User: The target is an ArsR family transcriptional regulator from Lactobacillaceae, a family of winged-helix proteins that bind DNA; the chain shown may be one domain of it.
Target sequence: MEKERTLAAFAAVMPAFAIFQDARRQQLMTELCCKEELTVNELTATTSLSRPAVSHHLKLMLDAGVIKVRQVGVERRYSPNLAPVIAQLKELTTALES
The binder is an antibody Fv, written as VH then VL: VH: QVQLKQSDAELVKPGASVKISCKASGYTFTDATDHWVKQKPEQGLDWIGYILPLIDNTKYNEKFKDKVTLTADKSSSTASMHLNSLTSEDSAVYFCKREFDEFTYWGQGTTLTVSS VL: DILMTQSHKFMSTSVGDRVSITCKASQDIDIDLAWYQQKPGRSPKVLIYSASNRHTGVPDRFTGSGSGTDFTLTISNVQSEDLTDYFCQQDLEPRLTFGVGTKLELK

The predicted pose of the binder on its target:
Amino acid sequence: MEKERTLAAFAAVMPAFAIFQDARRQQLMTELCCKEELTVNELTATTSLSRPAVSHHLKLMLDAGVIKVRQVGVERRYSPNLAPVIAQLKELTTALES
Amino acid sequence: QVQLKQSDAELVKPGASVKISCKASGYTFTDATDHWVKQKPEQGLDWIGYILPLIDNTKYNEKFKDKVTLTADKSSSTASMHLNSLTSEDSAVYFCKREFDEFTYWGQGTTLTVSS
Amino acid sequence: DILMTQSHKFMSTSVGDRVSITCKASQDIDIDLAWYQQKPGRSPKVLIYSASNRHTGVPDRFTGSGSGTDFTLTISNVQSEDLTDYFCQQDLEPRLTFGVGTKLELK
């Protein structure tokens, strides 16, 4: 096991872990995975959170790169961006097994 | 209620550097966004940038990227702004603004005076 | 950047009057707009979030309205303590932008 590679693999995935420690963000991600693309209003309807609270959590998730957003006319539509996270998890698994 | 306390007013010479701090007291959320805002006398508010301590990510207004460095210490709930190479144009009141959920909190402001 | 424009820097009114302060965004921001009050020497105080929702403790004489690009803060039955500065902030993007403010003065 190469220590520098393992530490780098942990560091790469840590933002996703920090984001998903919160159950509300887990729930938002689960909705996005099920429905592919949702607006802030549609996501708010799936939770007990206010629209500003949902918007705040979406901004955190965007900043961490675990979701993406697309402008469609006047609407902003959010979707999962999990391929990078999955690649990071696979790299961490490989580093730990070596 | 969350309260944000900023460091005391500063009087400094041109060319110097300064650190302005912003510390939360009471309960605070670790995944808040910490913004910094500049206000010159009789002028509007000018956004400097933010730091997201949860993942140590920062974004800067391009206008300030070479002037300002933002840091945060999660264990003390303290955000800091470092301003370098000070000139008289940097004289202003600087605010920290913390956001979480629907809640917005402002520090009391820190007056920076750069005088020869 | 999303530019926020308040066309009137100053507005004159009297105690008891009704006054409306406007804010225009350079692009559609849906309802992602906040209104602030700022007294001299003080930090801003949030009045309205999401264009029309009063923040806790804000008197009901403060009303926010609008969506898209055009927004209005209305103060009914103006009180003497309301004679200060008001500005808008877009809340769509994390890169915050602010209106320059409107100062409400005694006629």
């Amino acid at each position: 096991m190469e220590k520098e590679r393992t530490l780098a693999a942990f560091a790469a995935v840590m933002p996703a872990f920090a984001i998903f420690q919160d159950a509300r963000r887990q729930q938002l991600m689960t909705e996005l995975c099920c429905k592919e693309e949702l607006t802030v209003n549609e996501l708010t309807a799936t939770t007990s959170l206010s629209r500003p609270a949902v918007s705040h959590h979406l901004k955190l998730m965007l900043d961490a790169g675990v979701i993406k957003v697309r402008q469609v006319g006047v609407e902003r539509r959010y979707s999962p961006n999990l391929a990078p996270v999955i690649a990071q998890l696979k790299e961490l698994t490989t580093a730990l097994e070596s | 209620q969350v309260q944000l306390k900023q460091s005391d007013a500063e009087l400094v010479k041109p060319g110097a550097s300064v650190k302005i701090s912003c510390k939360a007291s009471g309960y605070t959320f670790t995944d808040a966004t910490d913004h910094w805002v500049k206000q010159k006398p009789e002028q509007g508010l000018d956004w400097i940038g933010y730091i997201l301590p949860l993942i140590d990510n920062t974004k800067y207004n391009e206008k300030f990227k070479d002037k300002v460095t933002l840091t945060a210490d999660k264990s003390s709930s303290t955000a800091s702004m470092h301003l370098n190479s000070l000139t008289s144009e940097d004289s202003a009141v600087y605010f920290c603004k913390r956001e979480f959920d629907e809640f917005t909190y402002w520090g009391q402001g820190t007056t920076l005076t750069v005088s020869s | 950047d999303i530019l926020m424009t308040q066309s009137h820097k100053f507005m004159s009114t009297s105690v008891g009057d009704r006054v409306s302060i406007t804010c225009k965004a350079s692009q559609d921001i849906d309802i992602d707009l906040a209104w602030y009050q700022q007294k001299p020497g003080r930090s801003p105080k949030v009045l309205i979030y999401s264009a029309s929702n009063r923040h806790t403790g804000v008197p009901d004489r403060f009303t926010g309205s609008g969506s898209g690009t055009d927004f209005t803060l209305t103060i009914s039955n103006v009180q003497s303590e309301d004679l200060t500065d008001y500005f808008c902030q877009q809340d769509l993007e994390p890169r915050l932008t602010f209106g320059v403010g409107t100062k409400l003065e005694l006629k």
What does the binding site look like?

Reply: It is mostly helical, running from Pro15 to Arg25 and from Arg51 to Ala64, with Arg76 on a strand nearby. Positive charge is plentiful (Arg24, Arg25, Arg51, Lys59, Arg76), but there are also an acid, Asp63, and greasy spots such as Ala18 and Leu60. Every structure and outcome discussed here comes from calculation, not from an experiment. I use H: and L: for the binder's chains, numbered sequentially along each; residues without a prefix belong to the target.

User: Start with CDR-H2. What does H:Ile55 to Asn do, trading a greasy side chain for a polar one?

Reply: It gives a much poorer predicted binder, so the starting design remains the current lead. H:Ile55 nestles against Pro15, Asp63 and Ala64. With Asn, the model no longer places the binder with confidence, so no new contacts can be read. Probably a polar amide is a poor replacement for a greasy side chain beside Pro15 and Ala64.

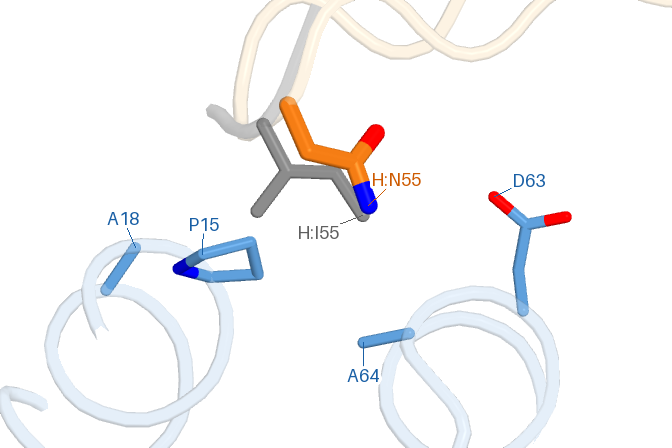
H:Ile55 to Asn near Pro15, Ala18, Asp63 and Ala64, with the old side chain in gray, the new one in orange and the target in blue. Dashes in these pictures mark polar contacts in a single prediction; the text follows the consensus of the predictions, so the two can differ.

User: And in CDR-L1, L:Asp32 to Thr?

Reply: Predicted affinity decreases sharply, and the lead stays put. L:Asp32 forms a salt bridge with Arg51. Thr has no charge to offer that arginine, which is the likely reason, though the modelled placement is too uncertain to show what Thr does instead.

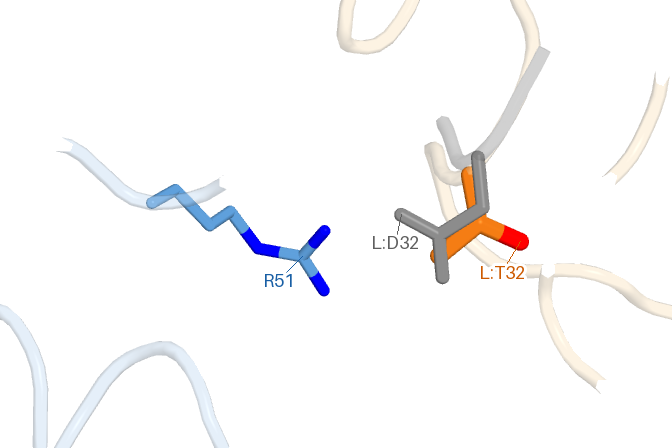
L:Asp32 to Thr, facing Arg51.

User: Consider a double candidate: H:Leu52 to Tyr in CDR-H2 with H:Phe100 to Leu in CDR-H3.

Reply: This pair is a far poorer predicted binder and is not carried forward. H:Leu52 rests on Leu60 and Asp63, while H:Phe100 only grazes Arg24 and His56. Neither replacement has a trustworthy position in the model. The bulkier Tyr may not fit where Leu did, but the two changes come together, so the blame can't be divided.

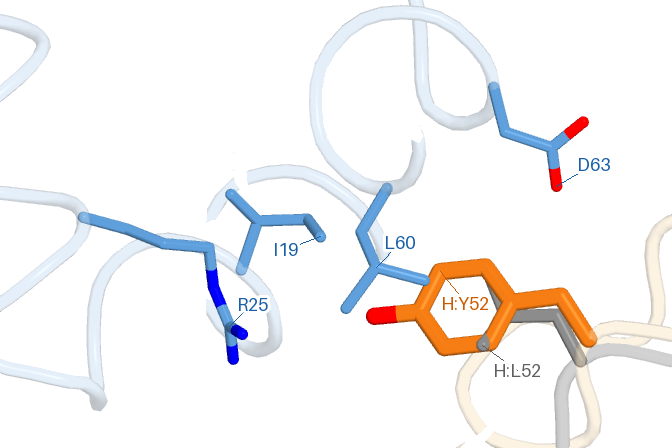
H:Leu52 to Tyr near Ile19, Arg25, Leu60 and Asp63.

User: What about trimming L:Ser50, in CDR-L2, to Gly?

Reply: Predicted affinity is essentially unchanged, and the current lead is kept. L:Ser50 has only a glancing contact with Pro52, and Gly has no lasting contact at all. There was presumably little to lose.

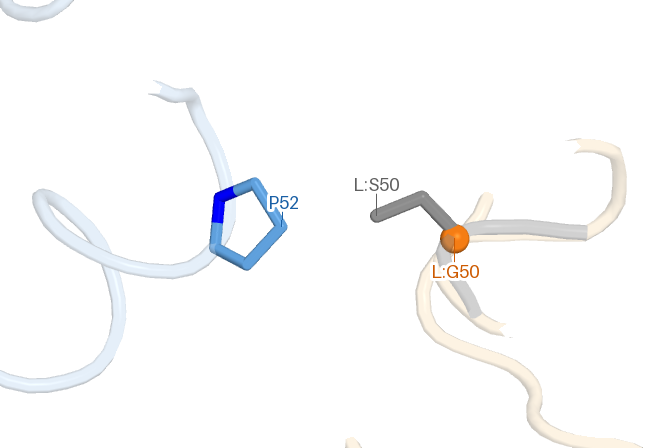
L:Ser50 to Gly near Pro52.

User: Then the opposite at the same position: L:Ser50 to Arg, long and positively charged?

Reply: Now the candidate is a much poorer predicted binder, and it is dropped. Ser touches Pro52 only lightly, and the model cannot settle where Arg would go. Arg brings both bulk and a positive charge close to the target's own Arg51, and either could be the problem.

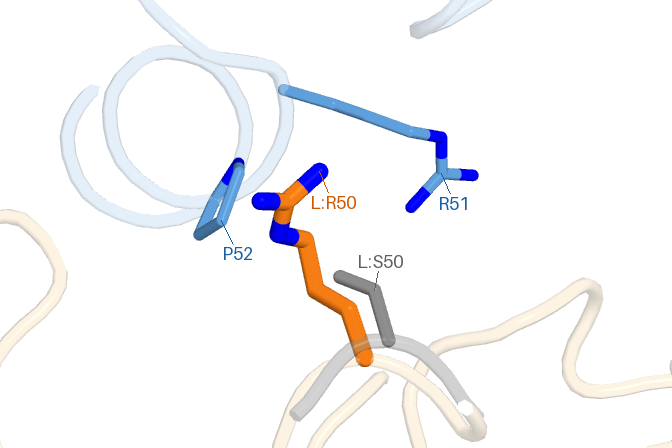
L:Ser50 to Arg near Arg51 and Pro52.

User: Back in CDR-H2, H:Asn57 sits by an acid. Does H:Asn57 to Arg help?

Reply: It makes no real difference to predicted affinity, so the lead is unchanged. Asn hydrogen-bonds to Asp63 and lies against it. Arg also lies against Asp63 and hydrogen-bonds to its backbone, but no salt bridge appears in the model. One polar contact seems to have replaced another.

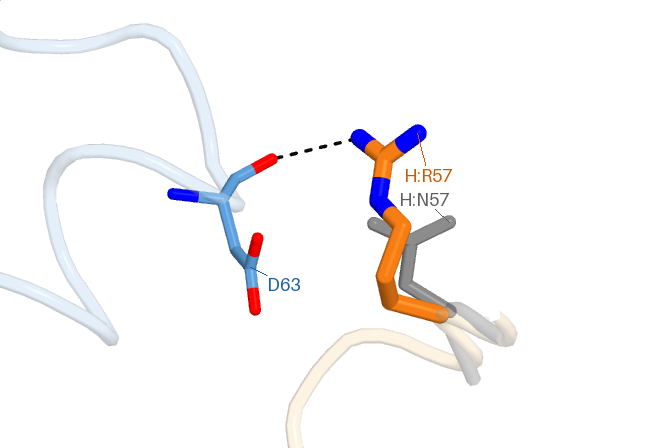
H:Asn57 to Arg beside Asp63.

User: Also in that loop, how does H:Leu54 to Tyr fare?

Reply: Badly: predicted affinity falls a long way, and the current lead stands. H:Leu54 sits against Ala18. The larger, aromatic Tyr may be too big for the space Leu fills, but its modelled position is unreliable, so that is only an inference.

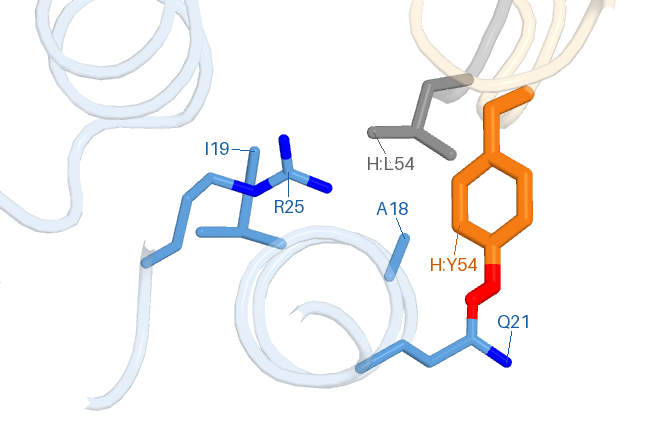
H:Leu54 to Tyr near Ala18, Ile19, Gln21 and Arg25.

User: Here is another pair: H:Phe100 to Tyr in CDR-H3, and L:Pro94 to Thr in CDR-L3.

Reply: This is a better predicted binder, and it becomes the current lead, with both changes carried forward. H:Phe100 merely brushed Arg24 and His56; Tyr hydrogen-bonds to Arg24. L:Pro94 lay against Lys59, whereas Thr has only slight contact there. Nearby, H:Glu102 now also rests on Ala53. The new hydrogen bond, which Phe's side chain could not make, is a plausible source of the gain, but the pair was not separated.

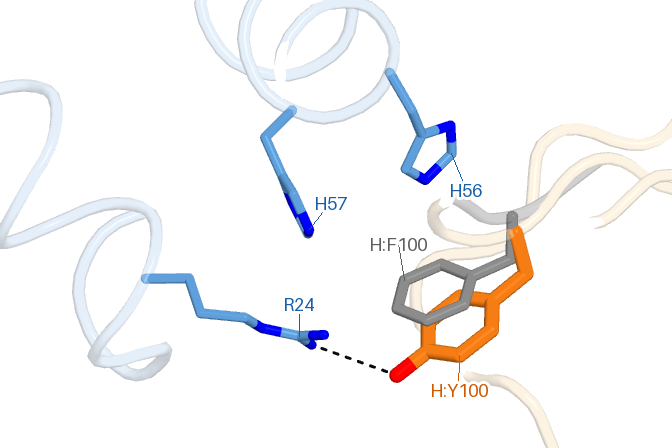
H:Phe100 to Tyr near Arg24, His56 and His57.

User: On that new lead, take two CDR-L1 and CDR-H1 positions together: H:Asp31 to Gly and L:Ile31 to Tyr.

Reply: The result is a far poorer predicted binder, and the lead is retained. H:Asp31 has a salt bridge with Arg25, touches Leu60 and hydrogen-bonds to His56 through its backbone, despite sitting near the like-charged Asp22. L:Ile31 lies on Arg51. Gly has no side chain to pair with Arg25, a likely cost, but the larger Tyr could contribute too. The model gives neither a dependable position.

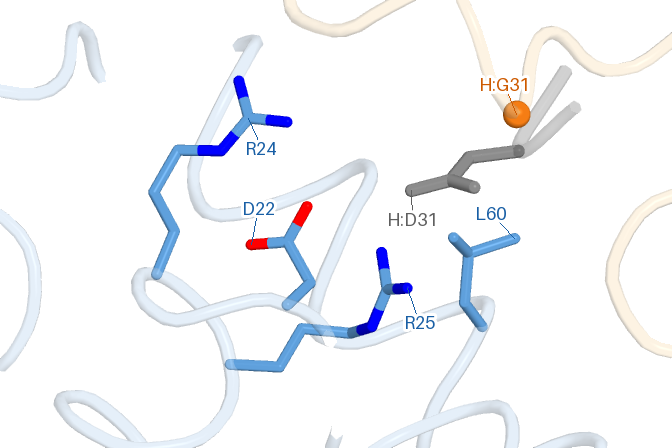
H:Asp31 to Gly, laid onto the earlier design's pose, near Asp22, Arg24, Arg25 and Leu60.

User: Next, H:Asp101 to Lys in CDR-H3, along with L:Ile31 to Val in CDR-L1?

Reply: Predicted affinity drops steeply, so neither change is kept. H:Asp101 makes a salt bridge with Arg24 and hydrogen bonds to His57 and, through its backbone, to His56. L:Ile31 covers part of Arg51. Lys would set a positive charge against Arg24, the likelier trouble, since Ile to Val is a mild trim. Still, the two are not tested apart, and the modelled pose is uncertain.

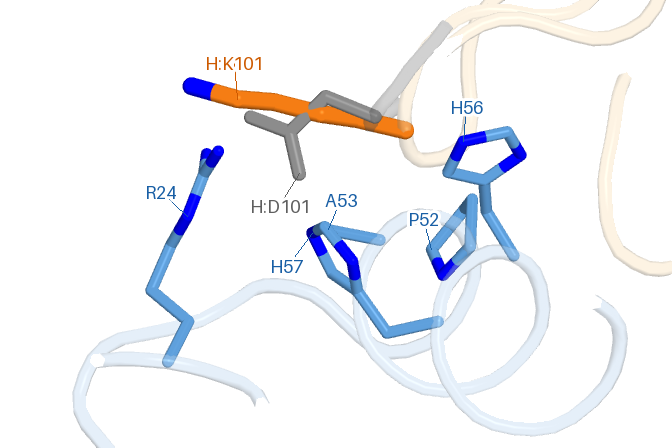
H:Asp101 to Lys, laid onto the earlier design's pose, near Arg24, Pro52, Ala53, His56 and His57.

User: L:Asp32 again, this time to Tyr, paired with L:Glu93 to Gln in CDR-L3?

Reply: It is a much poorer predicted binder, and the current lead survives. L:Asp32 holds its salt bridge with Arg51; L:Glu93 has only light contact with Lys59 and Arg76. Tyr, like the Thr tried before it, lacks the negative charge that Arg51 favors. That fits the result, though Gln also removes a charge and no firm pose emerges.

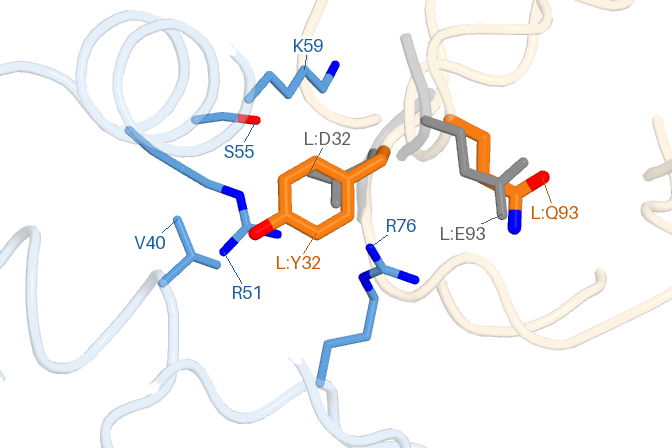
L:Asp32 to Tyr and L:Glu93 to Gln, laid onto the earlier design's pose, near Val40, Arg51, Ser55, Lys59 and Arg76.

User: What if H:Tyr50, in CDR-H2, becomes Leu?

Reply: Predicted affinity decreases greatly, and the lead is unchanged. H:Tyr50 hydrogen-bonds to Asp63. Leu finds no stable contact, and the whole binder is modelled in a different pose. Leu's side chain cannot hydrogen-bond, which may be why this anchor is lost.

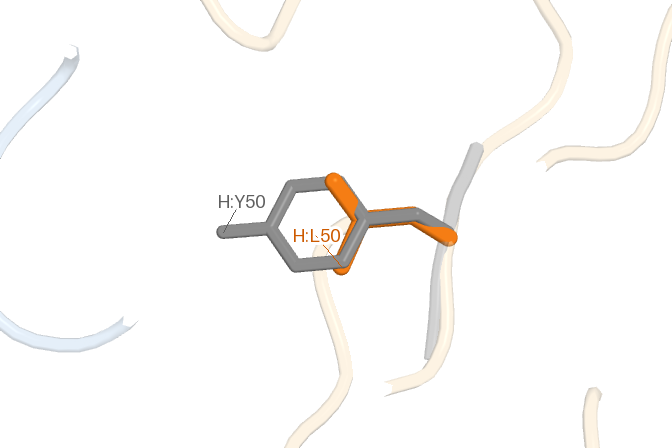
H:Tyr50 to Leu, with the old binder laid onto the new pose and no target residue close enough to draw.

User: Try shortening an acid: H:Glu102 to Asp in CDR-H3, with L:Glu93 to Gln.

Reply: This candidate is a poorer predicted binder, though not drastically so, and it is set aside. Asp keeps the hydrogen bond to Ser50 and the contact with Ala53, and also meets Pro52. Gln still grazes Lys59 but no longer reaches Arg76. The heavy-chain contacts don't explain the loss. The missing charge at L:93 might, but the pairing leaves that open.

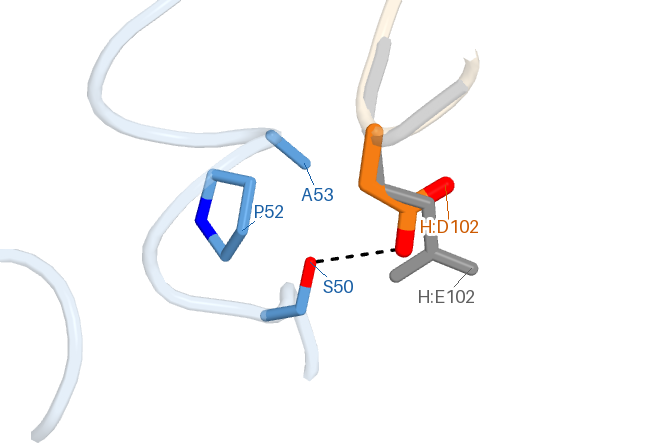
H:Glu102 to Asp near Ser50, Pro52 and Ala53.

User: And lengthening one: H:Asp101 to Glu, alone?

Reply: It is a far better predicted binder and becomes the current lead. Glu keeps the salt bridge with Arg24 and the hydrogen bond to His57, and adds contact with Ala53. The backbone hydrogen bond to His56 disappears, but H:Tyr100 now lies against that histidine; H:Glu102 gives up its contact with Ala53. The likely advantage is extra length with the same negative charge.

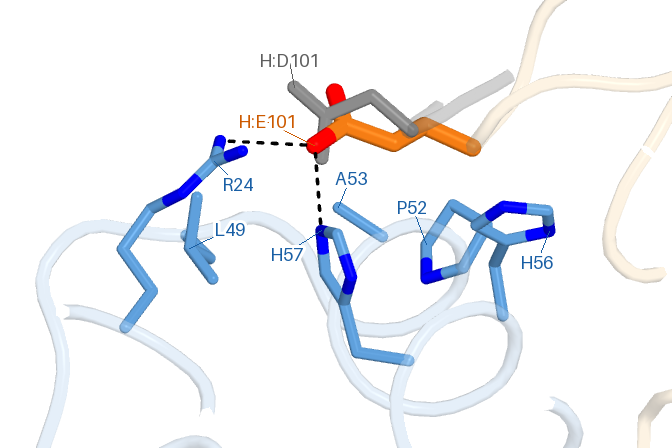
H:Asp101 to Glu near Arg24, Leu49, Pro52, Ala53, His56 and His57.

User: On this lead, what does reversing the charge with L:Glu93 to Arg do?

Reply: It makes a poorer predicted binder, so the lead is kept. Glu lightly touches Lys59 and Arg76; Arg ends up close to Arg76, where two positive charges would be expected to repel.

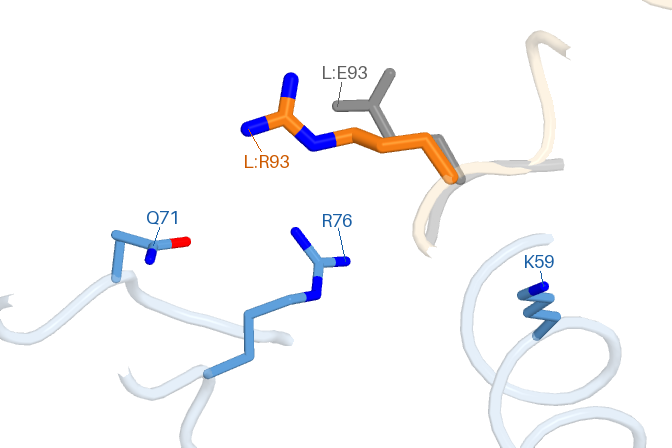
L:Glu93 to Arg near Lys59, Gln71 and Arg76.

User: Which design is the best overall, then?

Reply: The one carrying H:Phe100 to Tyr, L:Pro94 to Thr and H:Asp101 to Glu, a far better predicted binder than the start.
Final sequence: VH: QVQLKQSDAELVKPGASVKISCKASGYTFTDATDHWVKQKPEQGLDWIGYILPLIDNTKYNEKFKDKVTLTADKSSSTASMHLNSLTSEDSAVYFCKREYEEFTYWGQGTTLTVSS VL: DILMTQSHKFMSTSVGDRVSITCKASQDIDIDLAWYQQKPGRSPKVLIYSASNRHTGVPDRFTGSGSGTDFTLTISNVQSEDLTDYFCQQDLETRLTFGVGTKLELK

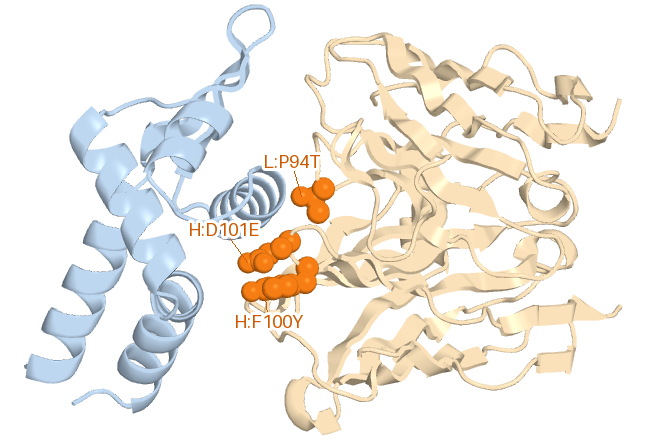
The whole final complex, with the target in pale blue, the binder in pale orange and the side chains that differ from the start as orange spheres.

User: So what does this target want from a binder?

Reply: Above all, the predictions favor acids facing its positive charges. In CDR-H3, H:101 pairs with Arg24, and Glu is favored over Asp; Lys did badly there, though only in a pair. L:Asp32 is best left acidic for Arg51, since both neutral replacements did badly, one of them alone. H:Asp31 probably deserves keeping for Arg25, and L:Glu93 should at least not become positive.

CDR-H2 calls for a different chemistry. The predictions favor greasy side chains of the present size at H:Leu54 and H:Ile55, and probably at H:Leu52. Among them, H:Tyr50 is favored for its hydrogen bond to Asp63. H:Asn57 is more tolerant, as Arg does equally well.

Tyr at H:100 looks promising beside Arg24 and His56, but its benefit was never separated from that of Thr at L:94. At L:50, small residues are favored. What to avoid, then, is added positive charge near the target's arginines, polar swaps at H:Ile55, and extra bulk at H:Leu54.